Target, the sulfur carrier protein ThiS from Actinomycetes: MITLSVNGAPAELPDGTTVADLVAQRAAGHDRVAVARNGDVVPRSSWPATPLTSGDTVEVLAPTAGG

Starting binder, an antibody Fv: VH: QVQLQESGPGLVKPSETLSLTCTVSGGPLLNEEISDGWIRQPPGKGLEWIGSIDYSGSTYYNPSLKSRVTISVDTSKNQFSLKMNSMTAADTAVYYCARSISFWLGYSPLRYLNFVFYWGQGTLVTVSS VL: QSALTQPPSVSGAPGQRVAISCTGSSANIGESNPVHWYQQLPRTAPKLLIYGNNRRFSGVPDRFSGSQSGTSASLVITGLQPEDEADYFCQSYVSSLRAAVFGTGTKVTVL

This is the structural model for those sequences.
Amino acid sequence: MITLSVNGAPAELPDGTTVADLVAQRAAGHDRVAVARNGDVVPRSSWPATPLTSGDTVEVLAPTAGG
Amino acid sequence: QVQLQESGPGLVKPSETLSLTCTVSGGPLLNEEISDGWIRQPPGKGLEWIGSIDYSGSTYYNPSLKSRVTISVDTSKNQFSLKMNSMTAADTAVYYCARSISFWLGYSPLRYLNFVFYWGQGTLVTVSS
Amino acid sequence: QSALTQPPSVSGAPGQRVAISCTGSSANIGESNPVHWYQQLPRTAPKLLIYGNNRRFSGVPDRFSGSQSGTSASLVITGLQPEDEADYFCQSYVSSLRAAVFGTGTKVTVL
């Protein structure tokens, strides 16, 4: 398990979880989101190849329609 | 962590050209979801967007400044720059470089989500003889 | 470039509610033009507070909330705290011009 922050809240995820996995979990029902990890915007094309690690700070930024 | 740092002269003479550079450190690859740009704030006043450049190299400028502003990028140095010609005392301000989320949301109606995600610390530029 | 209109200042005692309006036009605020809010503490750069009308950025207390209706938006601070004394700016985006538009700014004073 890795321990990180997602949108300001603590989260635990399996080891080897990628940004793509997190988006699938947290952004179900949203057409588009942006992701920042440790202040770095992670492009969509890189999500499947970007692993999360303990201590990461992640923002999943959803649009206004909803958001 | 990503950081944006402005560099350039703090003092510019009237009629001369301001040249500022923003260095992105700890930084990501350019992508379609990022737009870099410049925003200024005269002392004690509000924020004014100057212009931006996107991952494709397209530039967009505040119409009131467009005739004297150029924004460019140097990907080999992970930098983007502002040149502003014909400076006057009215151009005295803190200049911020900024990195924005900027991506398309939909077509009915056409919408973009665009907000500043990262701000540099700002650099004061004074225009004085 | 037209700015979005905000009141120059608002004030409240600790614990009170203050609201900051952000008024635009159909060209720059509406269903297609979400409004974002920034907090600028004295002598610092602005920082993101609210995006997409009503979504709080990470670490922003829930006493901050945003809304949009018609061609206007509002930032509300409930339970006002001394550390909330700052300048607040709204921002929209004109998609046809790919241009960011900032509000005139509001100074919040905690009495």

The site on ThiS combined nonpolar residues (Ala34, Ala36, Val41, Pro43, Leu61 and Pro63) with charged ones (Asp31, Arg32, Asp40, Arg44 and Glu59). All structures and binding outcomes here were computed, and none was checked by experiment. Residues are numbered sequentially along each chain, not by an antibody scheme. Each variant was made from the best design at that point, called the parent.

## Heavy-chain Glu33→Asp

With heavy-chain Glu33→Asp in CDR-H1, the binder was predicted to hold the target about as firmly as before. The starting design could not be placed reliably on ThiS, so its contacts were unknown. In the variant, Asp33 formed salt bridges with target Arg32 and Arg44. The shorter acid suited these basic neighbours but brought no clear advantage, and it was not kept.

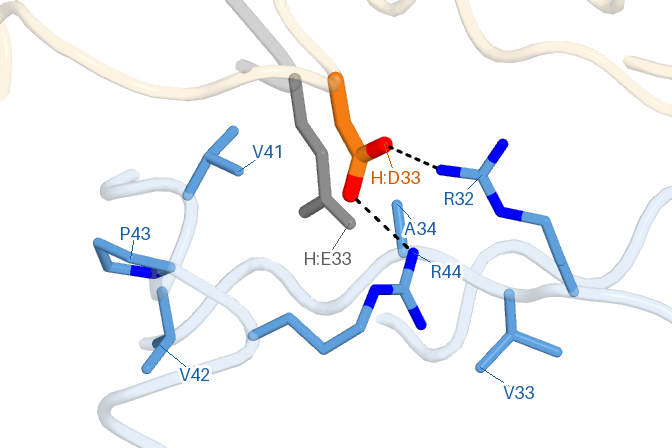
Heavy-chain Glu33→Asp, with the old side chain in gray, the new one in orange and target residues, including Arg32 and Arg44, in blue. Throughout, dashed lines are the polar contacts of just the one model drawn; the text follows the consensus of the predictions, so the two can differ.

## Light-chain Ser58→Arg

When light-chain Ser58→Arg was introduced into CDR-L2, predicted binding weakened. A small hydroxyl side chain gave way to a long, positively charged one. Neither design had a dependable placement on the target, so the cause was unclear, and serine stayed.

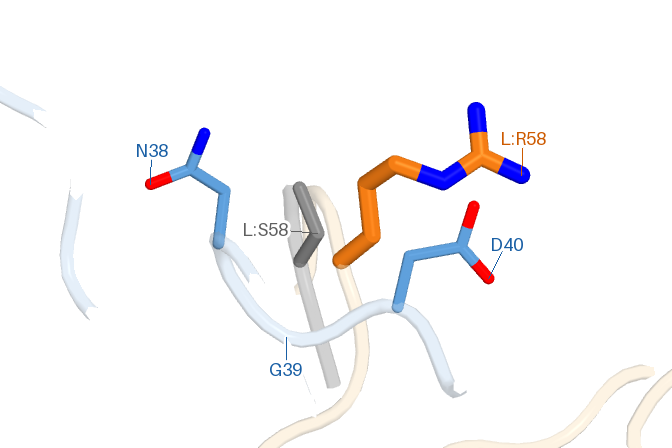
Light-chain Ser58→Arg with target Asn38, Gly39 and Asp40.

## Heavy-chain Tyr118→Gln

For the heavy-chain Tyr118→Gln variant in CDR-H3, the computed affinity declined. Glutamine can still form hydrogen bonds but lacks a broad ring to pack with. That may have mattered, though no trustworthy contacts were available to show it, and tyrosine was retained.

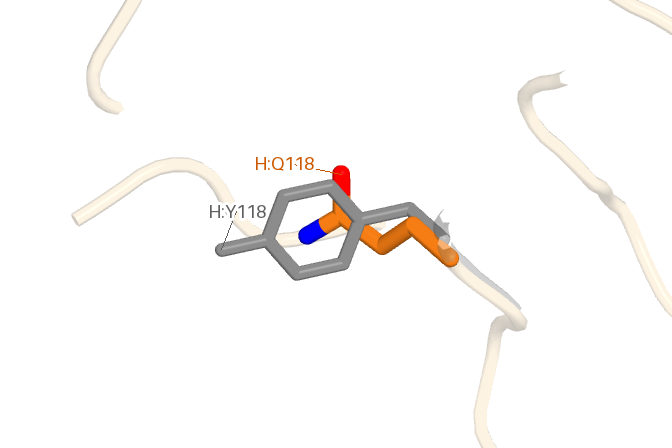
Heavy-chain Tyr118→Gln, with no target residue near enough to draw.

## Heavy-chain Phe103→Leu

Heavy-chain Phe103→Leu in CDR-H3 gave a variant expected to roughly match the parent as a binder. The leucine rested against target Arg32 and Val33, while the parent offered no reliable contacts for comparison. An aliphatic side chain apparently served about as well as a ring at this stage, and the parent stood.

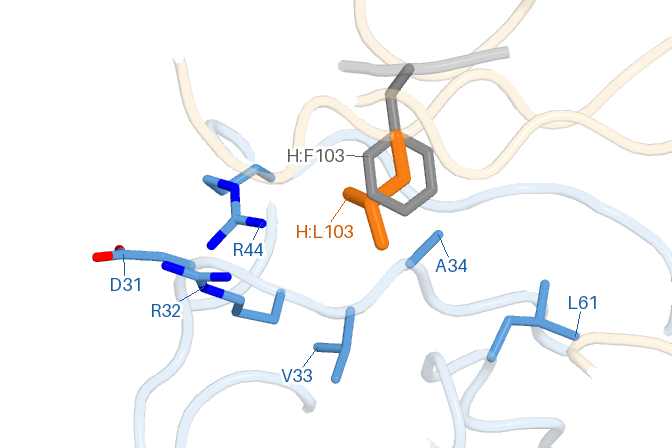
Heavy-chain Phe103→Leu among target residues including Arg32, Val33 and Ala34.

## Heavy-chain Arg111→Lys

Computationally, the binder carrying heavy-chain Arg111→Lys bound comparably to the parent. The change preserved a long, positive side chain in CDR-H3, which may be why it mattered little. The binding mode was uncertain with either residue, and arginine remained.

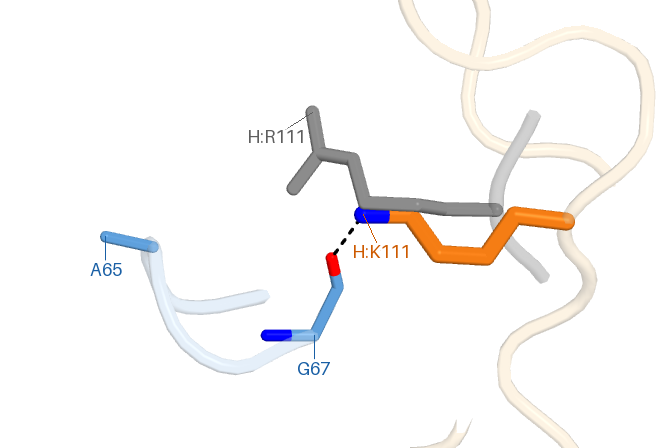
Heavy-chain Arg111→Lys with target Ala65 and Gly67.

## Heavy-chain Glu33→Tyr

In the modelled complex, heavy-chain Glu33→Tyr was an affinity-reducing change, and it was dropped. Neither design settled convincingly on ThiS. Since aspartate had been tolerated here and had paired with target arginines, this CDR-H1 position plausibly preferred a negative charge to a bulky, neutral ring.

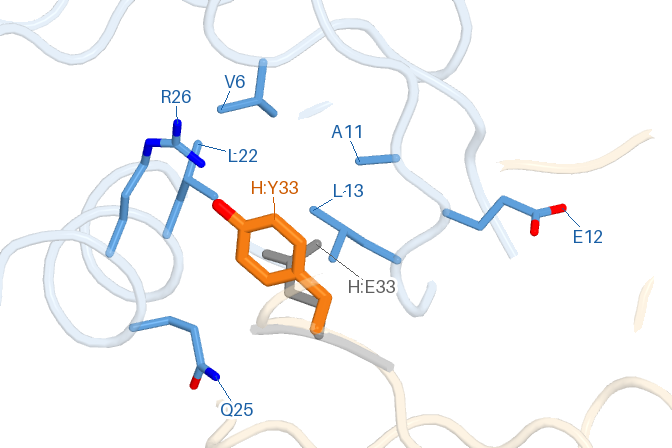
Heavy-chain Glu33→Tyr with target residues including Glu12, Leu13, Gln25 and Arg26.

## Heavy-chain Ile34→Tyr and Phe117→Met

With heavy-chain Ile34→Tyr in CDR-H1 and Phe117→Met in CDR-H3, the binder was predicted to hold the target less firmly. One change added a ring, and the other replaced a ring with a flexible chain. Their effects could not be separated, nor traced to reliable contacts, and neither was kept.

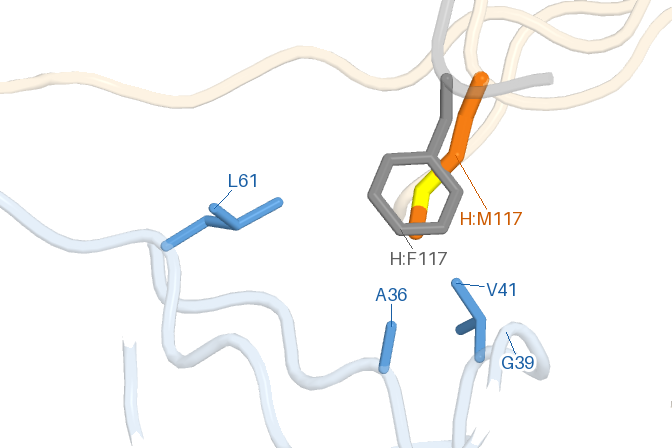
Heavy-chain Phe117→Met with target Ala36, Gly39, Val41 and Leu61.

## Heavy-chain Ile34→Leu

When heavy-chain Ile34→Leu was introduced on its own, modelled binding weakened. Leucine matches isoleucine in size but branches farther from the backbone, so this CDR-H1 position may have been sensitive to shape. Both complexes were too uncertain to confirm that, and isoleucine stayed.

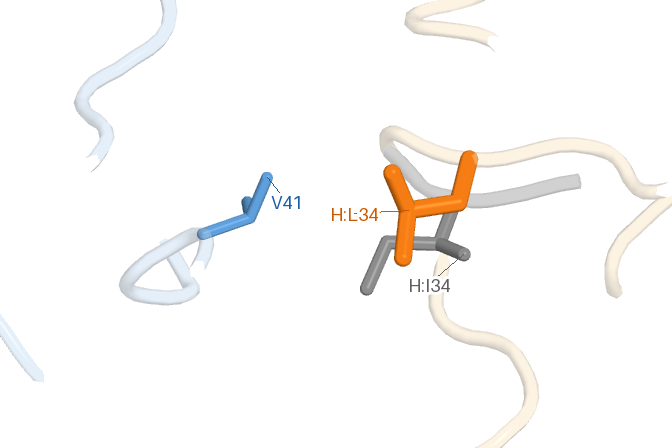
Heavy-chain Ile34→Leu beside target Val41.

## Heavy-chain Ile101→Thr

For the heavy-chain Ile101→Thr variant in CDR-H3, predicted affinity fell. Threonine keeps the branch near the backbone but is smaller and more polar. A loss of nonpolar surface was one possible cause, although neither design gave a dependable interface to examine. The starting design remained the parent.

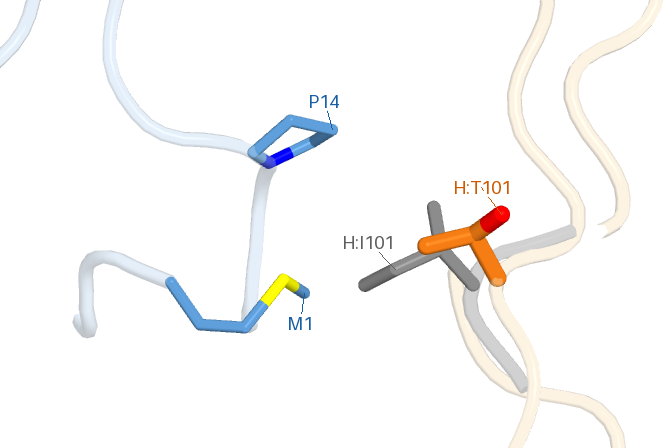
Heavy-chain Ile101→Thr with target Met1 and Pro14.

## Heavy-chain Pro28→Thr

Heavy-chain Pro28→Thr in CDR-H1 gave a variant expected to outperform the parent as a binder. The Fv now had a credible placement on ThiS, in which Thr28 only grazed target Asp40. So light a contact hardly explained the gain, and removing proline's backbone constraint may instead have let the loop fit better. This variant became the parent.

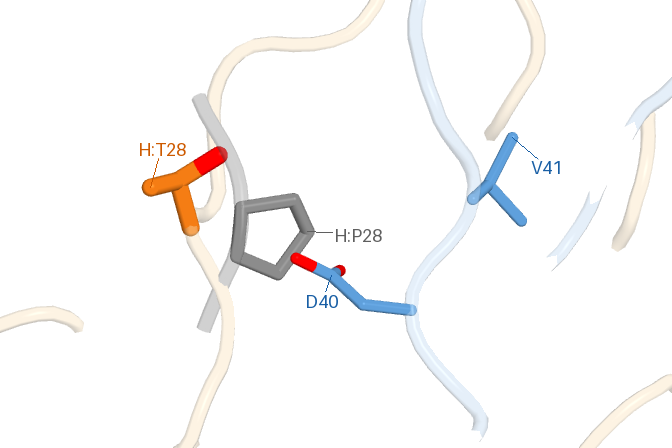
Heavy-chain Pro28→Thr with target Asp40 and Val41.

## Heavy-chain Asn31→Gln and Ile101→Leu

Computationally, the binder carrying heavy-chain Asn31→Gln in CDR-H1 and Ile101→Leu in CDR-H3 bound far less favorably than the parent. Asn31 had hydrogen-bonded to the backbone of target Val41 and lain against target Val41 and Pro43. Heavy-chain Ile101 had covered target Ala34, Val41 and Leu61.

The variant could no longer be placed reliably and was discarded. A longer amide could have misaligned the hydrogen bond, or altered branching could have spoiled the nonpolar fit, but neither change was tested alone.

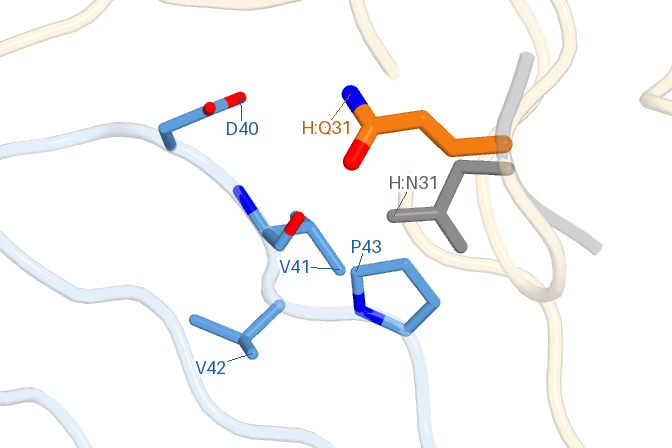
Heavy-chain Asn31→Gln with target Asp40, Val41, Val42 and Pro43.

## Heavy-chain Tyr107→Phe

In the modelled complex, heavy-chain Tyr107→Phe was roughly affinity-neutral. Neither ring at this CDR-H3 position made lasting contact with ThiS, so the hydroxyl probably had little to contribute. The parent was unchanged.

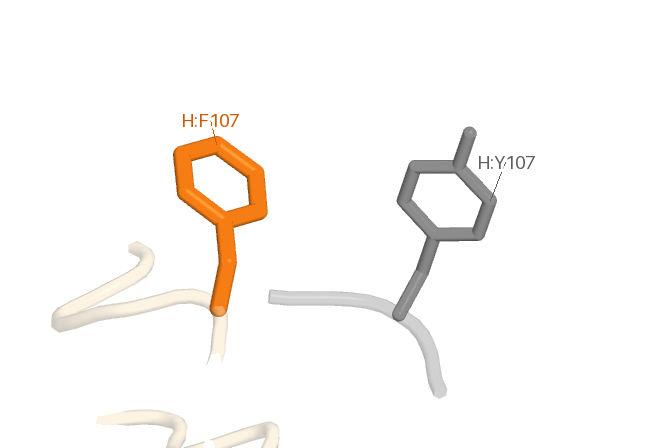
Heavy-chain Tyr107→Phe, with no target residue within drawing range.

## Heavy-chain Ile34→Phe and light-chain Tyr51→Val

With heavy-chain Ile34→Phe and light-chain Tyr51→Val, the binder was predicted to grip the target less firmly. Heavy-chain Ile34 had sat against target Val41. Light-chain Tyr51, a framework residue, had contacted target Leu61 and Pro63 and hydrogen-bonded to the backbone of target Ala62.

The variant lacked a well-defined binding mode and was set aside. Valine has neither tyrosine's reach nor its hydroxyl, and phenylalanine may have fitted poorly in CDR-H1, so either change could have been responsible.

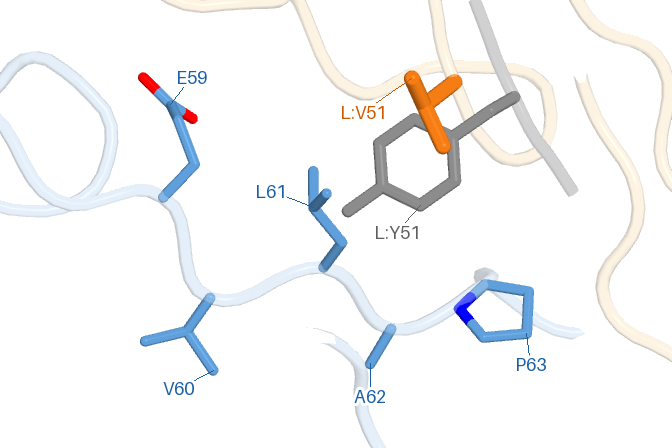
Light-chain Tyr51→Val with target residues Glu59 through Pro63.

## Light-chain Pro34→Leu

When light-chain Pro34→Leu was introduced into CDR-L1, predicted binding improved. Neither residue touched the target consistently, but heavy-chain Glu33 gained a salt bridge with target Arg32. The benefit therefore seemed indirect, perhaps a shift in how the Fv sat on ThiS. The change was carried forward.

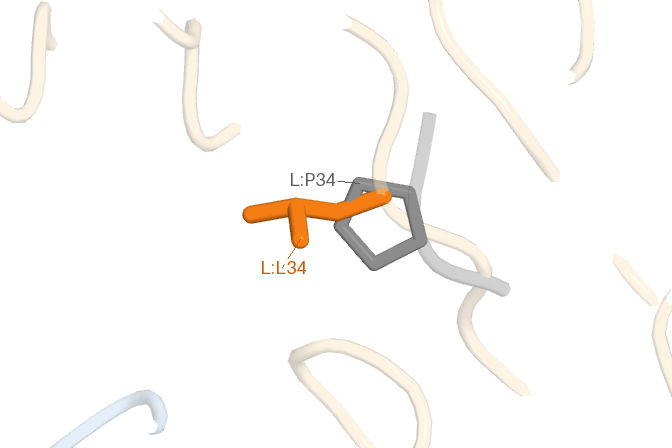
Light-chain Pro34→Leu, with no target residue close enough to show.

## Heavy-chain Phe115→Met

For the heavy-chain Phe115→Met variant in CDR-H3, the computed affinity improved. Phenylalanine had only brushed target Leu61, whereas methionine packed against it, perhaps because a flexible chain could follow that surface better than a rigid ring.

Elsewhere, heavy-chain Glu32 gained a hydrogen bond to target Ser45 and light-chain Leu34 reached target Thr64, while heavy-chain Ile101 lost contact with target Leu61. This variant became the parent.

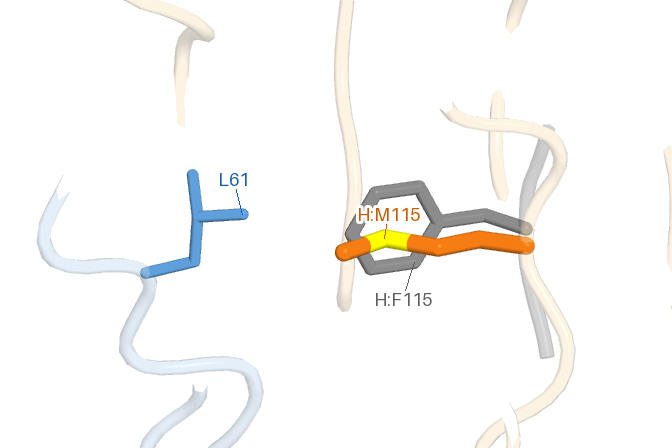
Heavy-chain Phe115→Met beside target Leu61.

## Light-chain Tyr51→Lys and Phe57→Pro

Light-chain Tyr51→Lys and Phe57→Pro together left the parent as by far the better predicted binder. Framework Tyr51 had lain across target Leu61, Ala62 and Pro63, with a hydrogen bond to the Ala62 backbone. Phe57, in CDR-L2, had rested on target Glu59 and Leu61.

The variant had no reliable placement and was dropped. Stripping aromatic cover from around target Leu61 was a likely cause, though the new charge or proline's backbone restriction could also have contributed.

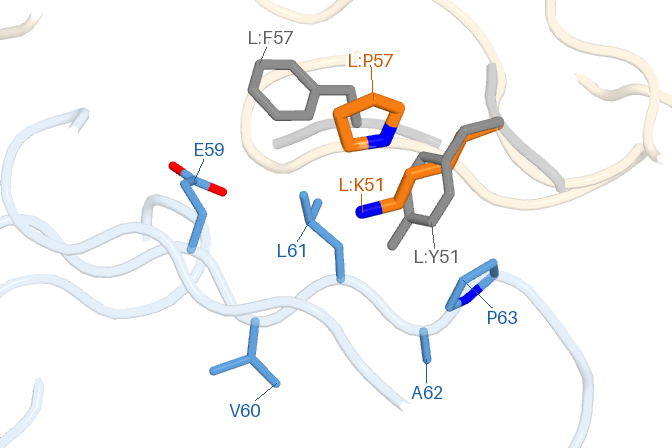
Light-chain Tyr51→Lys and Phe57→Pro with target residues Glu59 through Pro63.

## Heavy-chain Tyr107→Phe revisited

Computationally, the binder carrying heavy-chain Tyr107→Phe bound comparably to the updated parent. As before, neither tyrosine nor phenylalanine kept steady contact with ThiS, and the change was not adopted.

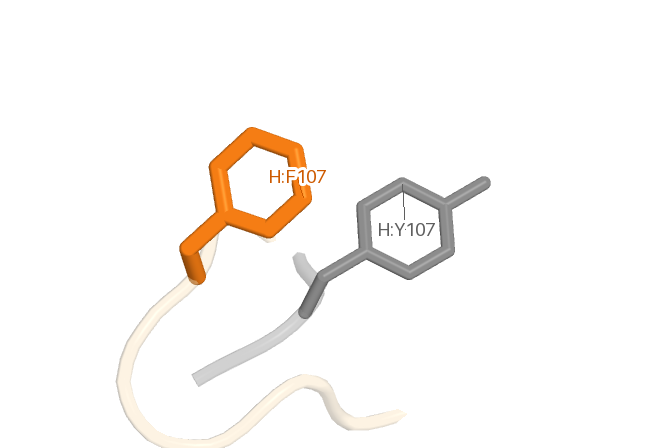
Heavy-chain Tyr107→Phe, with the target too distant to draw.

## Heavy-chain Gly106→Glu and Tyr107→Phe

In the modelled complex, heavy-chain Gly106→Glu with Tyr107→Phe was an affinity-enhancing pair, and both changes were kept. Neither CDR-H3 position had engaged the target steadily before. Now Glu106 formed a salt bridge with target Arg44, Phe107 lay against target His30 and Asp31, and both made backbone hydrogen bonds to that aspartate.

These gains apparently outweighed the closeness of heavy-chain Glu106 to the like charge of target Asp31. They also came at the cost of the contact between heavy-chain Gln1 and target Asn38, and of the backbone hydrogen bond from heavy-chain Trp104 to target Arg32. Because Tyr107→Phe alone had been neutral in the same parent, the glutamate seemed necessary for the gain, but whether it was sufficient went untested.

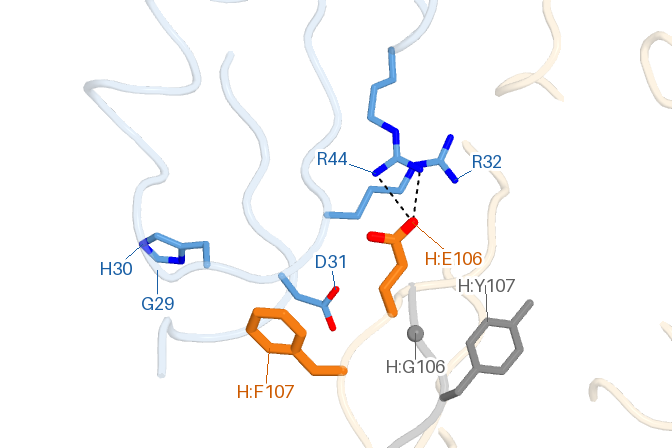
Heavy-chain Gly106→Glu and Tyr107→Phe with target residues including His30, Asp31 and Arg44.

## The resulting design and what ThiS wants from a binder

The best design overall: VH: QVQLQESGPGLVKPSETLSLTCTVSGGTLLNEEISDGWIRQPPGKGLEWIGSIDYSGSTYYNPSLKSRVTISVDTSKNQFSLKMNSMTAADTAVYYCARSISFWLEFSPLRYLNMVFYWGQGTLVTVSS VL: QSALTQPPSVSGAPGQRVAISCTGSSANIGESNLVHWYQQLPRTAPKLLIYGNNRRFSGVPDRFSGSQSGTSASLVITGLQPEDEADYFCQSYVSSLRAAVFGTGTKVTVL

It carried heavy-chain Pro28→Thr, Gly106→Glu, Tyr107→Phe and Phe115→Met, plus light-chain Pro34→Leu. It was predicted to bind far better than the starting design, with a confidently modelled interface.

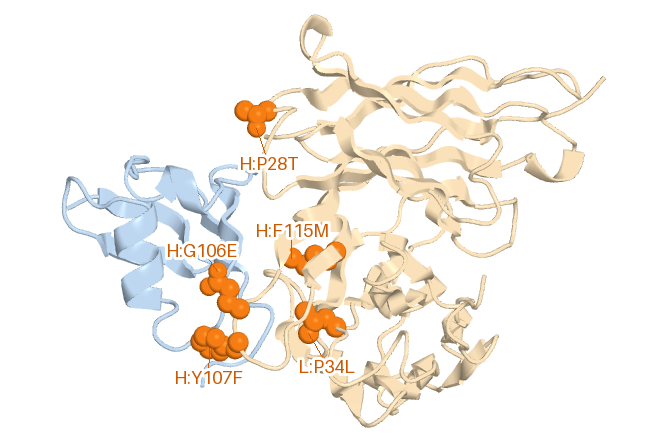
The whole final complex, with the target in pale blue, the binder in pale orange and the side chains that differ from the start as orange spheres.

The predictions favored close-fitting nonpolar cover for target Ala34, Ala36, Val41 and Leu61, supplied by heavy-chain Ile34, Ile101, Phe103, Met115 and Phe117. The aromatic light-chain Tyr51 and Phe57 extended that cover from target Glu59 to Pro63. Heavy-chain Asn31 and Tyr118, with light-chain Tyr51 and Arg55, provided polar groups that hydrogen-bonded to the target's backbone.

Around this core, the predictions favored acids at heavy-chain positions 33 and 106, facing target Arg32 and Arg44. They also preferred threonine at heavy-chain 28 and leucine at light-chain 34 to the original prolines, and flexible methionine to phenylalanine at heavy-chain 115.

Single changes argued against tyrosine at heavy-chain 33, glutamine at heavy-chain 118 and arginine at light-chain 58. Every variant that replaced heavy-chain Ile34 or Ile101 was predicted to bind less well, even when the substitute looked conservative. The case for preserving heavy-chain Asn31 and Phe117 and light-chain Tyr51 and Phe57 rested on their contacts and on paired changes, but those pairs included the largest predicted losses.